# A helical minibinder against an Mrr-like N-terminal domain

The binder covers a stretch of β-strands and adjoining loops, where lysines and arginines lie among aromatic rings and exposed backbone groups. This surface belongs to a restriction system protein from Lentisphaeria that contains an Mrr-like N-terminal domain.

Target sequence, possibly one domain of the protein: MREMILKPEIPEMCRNEIKDFLIELVQRELRNIPDGTQSRRKELCEAILALNPESGERAKLREETGTLVKSWKAQAEQIAGLERLGFTITKGKKHYKMRWQESGYFKTLSASPSDFRTGANGLAEMLAKFF

Starting binder, 94 residues: NEEEELKALAEALEKLEDKIVKRVEKFAEEADDLEEAARIVKKLAEKFAKMSDEADDADDDISEAAEMIILLFHENVTNRLYTIYHRLENRIAQ

All structures and binding effects described here come from computational prediction, not from experiment. Each candidate is made from the best design so far, called the reference, and is compared with it.

## 1. Positions 57 and 82

The first candidate mutates aspartate 57 to lysine and tyrosine 82 to histidine, and comes out behind in the prediction. In the starting binder, Asp57 hydrogen-bonds to the backbone of target Lys93, while Tyr82 rests on target Gly104 and Tyr105. The candidate cannot be placed reliably, so its contacts are unknown. Repulsion between the lysines is plausible, but either mutation could be responsible.

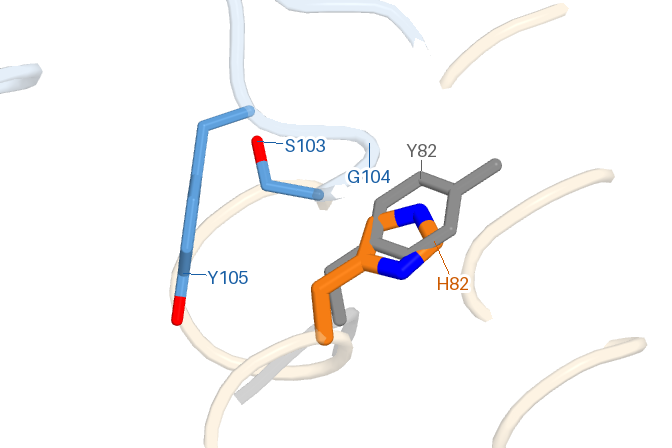
Tyrosine 82 to histidine beside target Ser103, Gly104 and Tyr105, with the old side chain gray, the new one orange and target residues blue. Here and below, any dashes link polar atoms that lie close in one sampled model; only those that persist from model to model count as bonds in the text.

## 2. Position 49

With alanine 49 to aspartate, predicted affinity increases. The alanine, on the binder's second helix, only grazes target Phe106. Aspartate forms salt bridges with target Lys97 and Arg99, and a backbone hydrogen bond links it to Lys97. Placing a carboxylate between two positive groups probably outweighs the few contacts lost elsewhere. This candidate becomes the reference.

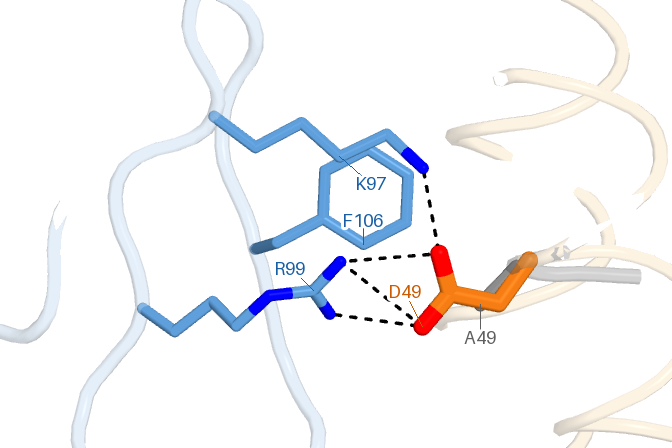
Alanine 49 to aspartate, with target Lys97, Arg99 and Phe106.

## 3. Positions 59 and 75

Mutating aspartate 59 to serine and glutamate 75 to tryptophan makes predicted affinity decrease sharply. Asp59 has no stable contact in the reference. Glu75, however, pairs with target Lys107, lies against Phe106 and hydrogen-bonds to both the side chain and backbone of Thr108. A bulky, neutral indole cannot reproduce that network, which makes position 75 the likelier cause. The mutations are not separated, though, and the candidate's placement is uncertain.

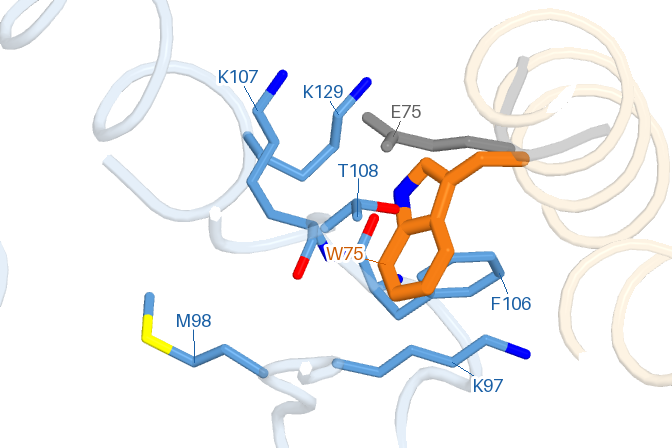
Glutamate 75 to tryptophan, laid onto the reference pose near target Phe106, Lys107 and Thr108.

## 4. Position 67

Glutamate 67 to leucine comes out ahead in the prediction. Both side chains reach from the third helix to target Lys94 and His95, but leucine gives up a salt bridge to Lys94, and binder Asp60 loses one too. Nonpolar contact with the lysine's carbon chain and the histidine ring may be worth more here than charge pairs that compete with water. Leu67 joins Asp49 in the reference.

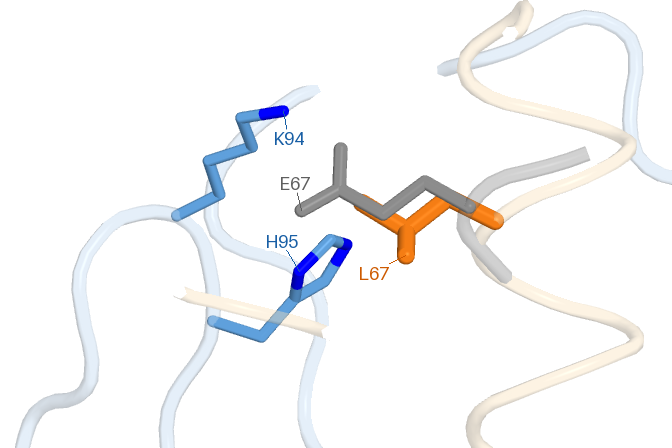
Glutamate 67 to leucine, with target Lys94 and His95.

## 5. Position 82

Tyrosine 82 to alanine leaves predicted affinity about the same. Alanine still touches target Gly104 and Tyr105, suggesting that the large ring adds little. The reference keeps its tyrosine.

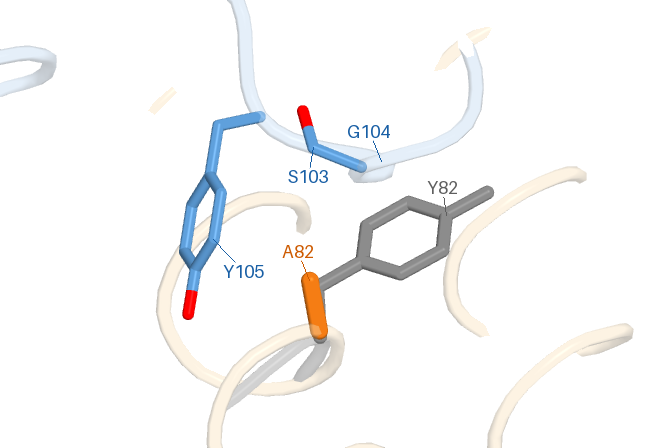
Tyrosine 82 to alanine, with target Ser103, Gly104 and Tyr105.

## 6. Positions 21 and 49

This candidate combines valine 21 to isoleucine with aspartate 49 to alanine, and predicted affinity decreases. Neither residue at position 21 makes a lasting contact with the target. Restoring Ala49 removes the salt bridges to target Lys97 and Arg99. The result mirrors candidate 2 and points to the lost carboxylate, although an effect of Ile21 within the binder cannot be excluded.

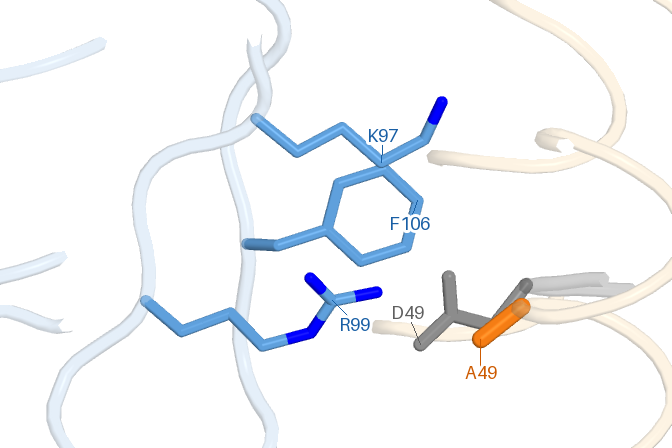
Aspartate 49 to alanine, with target Lys97, Arg99 and Phe106.

## 7. Positions 56 and 82

Aspartate 56 to threonine, together with tyrosine 82 to alanine, falls behind in the prediction. Asp56 hydrogen-bonds to the backbone of target Lys93, Lys94 and His95, and to the His95 ring. Threonine retains only a backbone hydrogen bond with Lys94, and new bonds from binder Asp53 and Asp59 apparently fail to compensate. Since Ala82 alone is neutral, the loss probably arises at position 56, where a carboxylate can engage several groups of the loop at once.

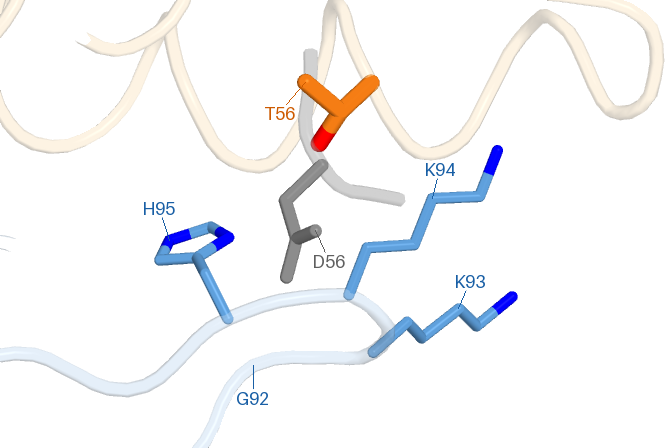
Aspartate 56 to threonine, with the target loop from Gly92 to His95.

## 8. Position 71

Predicted affinity decreases with leucine 71 to glutamate. Leucine lies against target His95. Glutamate keeps that contact and adds a hydrogen bond, while binder Asp56 loses its packing against the same histidine. The new bond may not repay the cost of stripping water from a charged group.

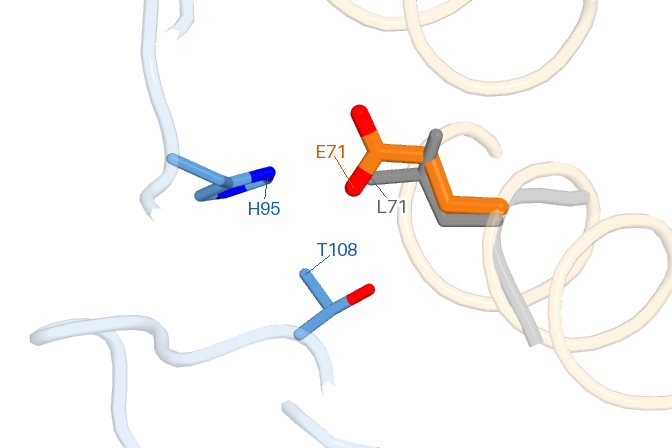
Leucine 71 to glutamate, with target His95 and Thr108.

## 9. Positions 65 and 82

Alanine 65 to methionine with tyrosine 82 to lysine comes out level in the prediction. Position 65 loses its contact with target Phe116. Lys82 adds hydrogen bonds to the backbone of target Glu102 and Gly104, but brings its positive charge near Arg99. These effects may cancel, or each may be small. Neither mutation is kept.

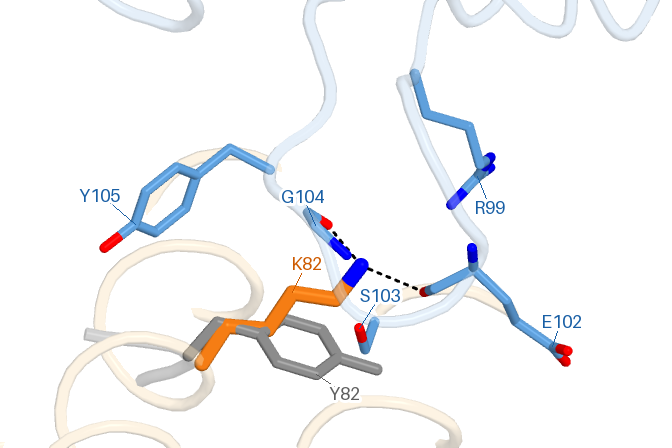
Tyrosine 82 to lysine, with target Arg99 and Glu102 through Tyr105.

## 10. Position 67

Leucine 67 to asparagine puts the candidate behind in the prediction. Where leucine sits against target Lys94 and His95, the polar amide hardly reaches either. Together with candidate 4, this suggests that the position rewards nonpolar contact.

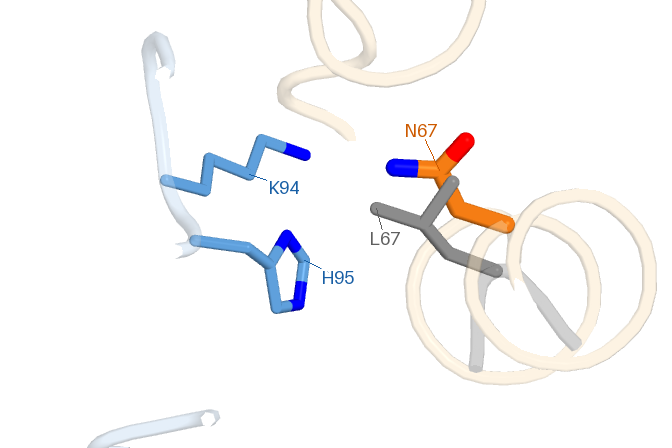
Leucine 67 to asparagine, with target Lys94 and His95.

## 11. Position 79

Asparagine 79 to leucine brings a large decrease in predicted affinity. Leucine still meets target Tyr105 but cannot make asparagine's hydrogen bond to the Phe106 backbone. Farther along the helix, binder Tyr82 and Thr83 lose contacts with Tyr105, and His86 loses its bond to target Ser103. Binder Glu75 and Asn76 gain links to target Lys129. The pattern suggests that accommodating leucine shifts this end of the helix.

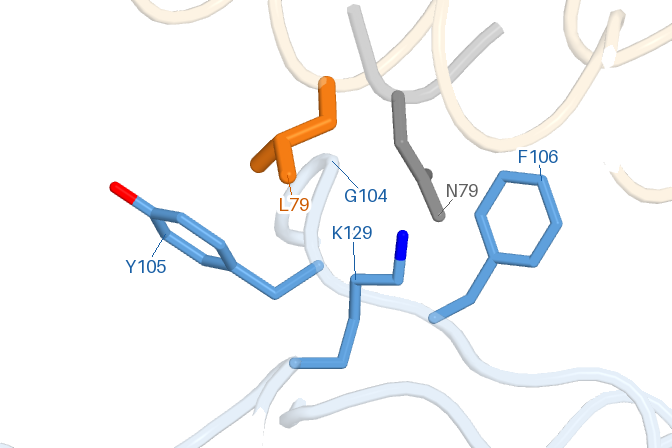
Asparagine 79 to leucine, with target Tyr105, Phe106 and Lys129.

## 12. Positions 52 and 79

Serine 52 to histidine, combined with asparagine 79 to valine, comes out ahead in the prediction. Serine offers only a hydrogen bond to target Lys97, whereas histidine lies against Lys97, Phe106 and Thr108 and hydrogen-bonds to Thr108. Val79 contacts target Tyr105 and Lys129, and binder Glu75 and Asn76 again engage Lys129.

Valine forfeits the same backbone bond as leucine, so that bond is not indispensable. The smaller valine may fit better, or His52 may more than cover a loss at position 79. Both mutations enter the reference.

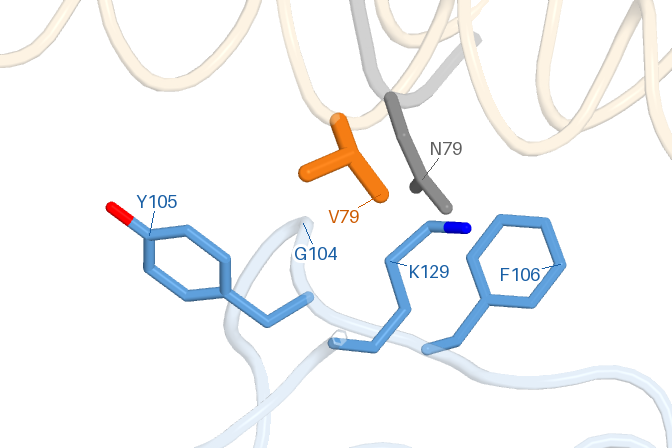
Asparagine 79 to valine, with target Tyr105, Phe106 and Lys129.

## 13. Position 82

Tyrosine 82 to alanine, repeated on the new reference, leaves predicted affinity essentially unchanged. Alanine keeps contact with target Gly104 but loses Ser103 and Tyr105. The ring's contacts again seem dispensable, and the reference stands.

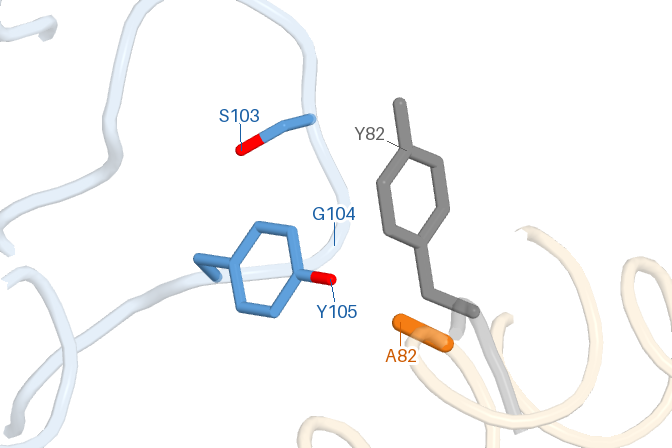
Tyrosine 82 to alanine, beside target Ser103, Gly104 and Tyr105.

## 14. Positions 52 and 78

With histidine 52 to tryptophan and threonine 78 to serine, predicted affinity increases. Tryptophan preserves the histidine's contacts, including the hydrogen bond to target Thr108, and extends to His95. Ser78 touches target Phe106 as threonine does. Binder Asp49 and Val79 now also meet Phe106, and Met68 reaches target Thr108. The larger ring plausibly fills the interface more completely, but its share cannot be separated from that of Ser78. Both are carried forward.

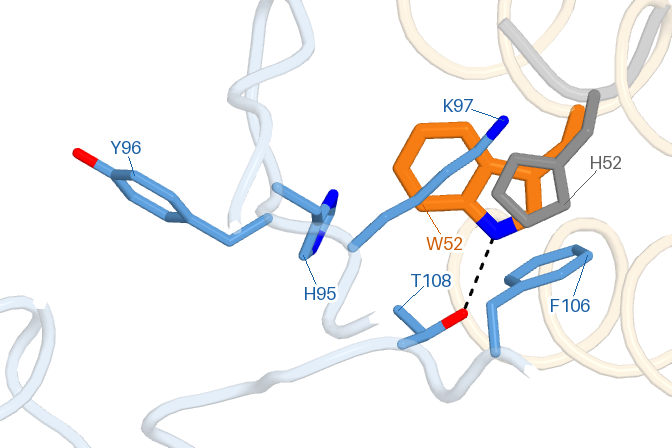
Histidine 52 to tryptophan, with target His95, Lys97, Phe106 and Thr108.

## 15. Positions 57 and 68

Aspartate 57 to leucine plus methionine 68 to alanine comes out far behind in the prediction. In the reference, Asp57 only brushes target Lys93, while Met68 spreads across target His95, Thr108 and Ser110. Neither replacement holds a contact, and the binder is modelled in a different pose. Losing the methionine's packing is the likelier cause, though neither mutation is tested alone.

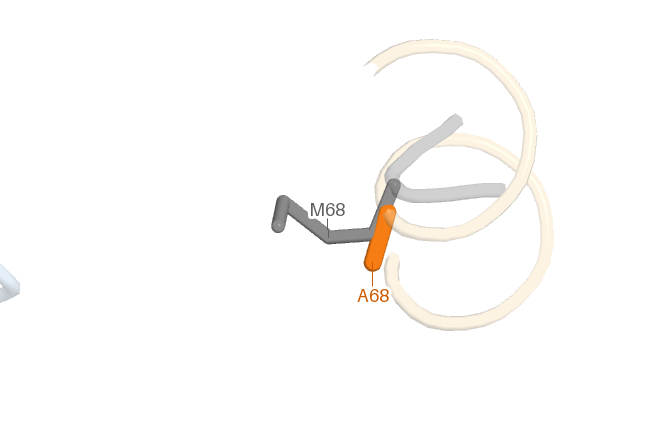
Methionine 68 to alanine, with the old binder laid onto the new pose and no target residue near enough to draw.

## 16. Position 52

Tryptophan 52 to tyrosine decreases predicted affinity. Tyrosine still hydrogen-bonds to target Thr108 and touches Lys97 and Phe106, but no longer packs against His95 or Thr108. Binder Asp49, Met68 and Ser78 also lose contacts. The breadth of the indole therefore seems to matter beyond its hydrogen bond, and Trp52 stays.

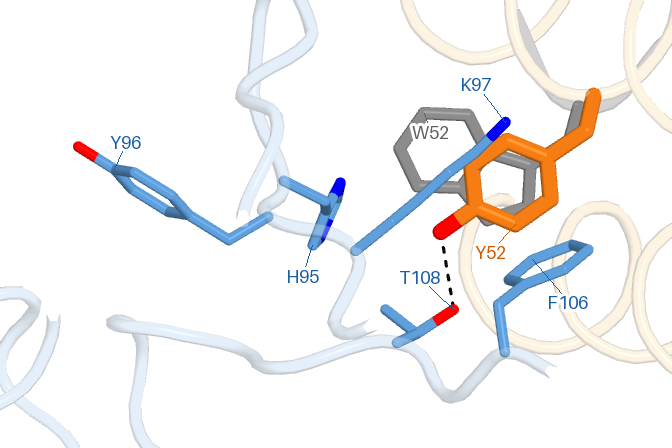
Tryptophan 52 to tyrosine, with target His95, Lys97, Phe106 and Thr108.

## What the target asks of a binder

Candidate 14 is the best design, far ahead of the start in the prediction. It carries Asp49, Trp52, Leu67, Ser78 and Val79.

Final sequence: NEEEELKALAEALEKLEDKIVKRVEKFAEEADDLEEAARIVKKLAEKFDKMWDEADDADDDISEAALMIILLFHENVSVRLYTIYHRLENRIAQ

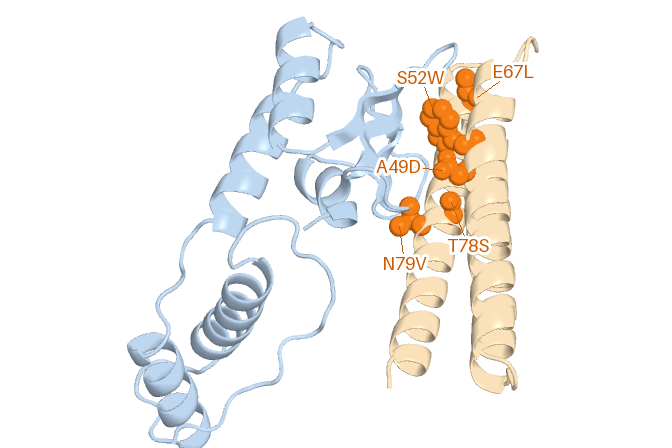
The final complex, with the target pale blue, the binder pale orange and side chains that differ from the start as orange spheres.

The predictions favor carboxylates where they meet several partners: Asp49 at target Lys97 and Arg99, Asp56 at the loop from Lys93 to His95, and probably Glu75 at Lys107, Thr108 and Lys129. Between these anchors they favor a broad aromatic ring at position 52 and nonpolar side chains around target His95, namely Leu67, Leu71 and probably Met68. Position 82 tolerates alanine, while serine at 78 and valine at 79 are supported only alongside mutations at 52.

The predictions disfavor leucine in place of Asn79, tyrosine in place of Trp52, asparagine at 67 and removal of the acidic anchors. Despite the target's many positive charges at this site, they also prefer leucine to glutamate at 67 and 71, even though glutamate forms a salt bridge or hydrogen bond there.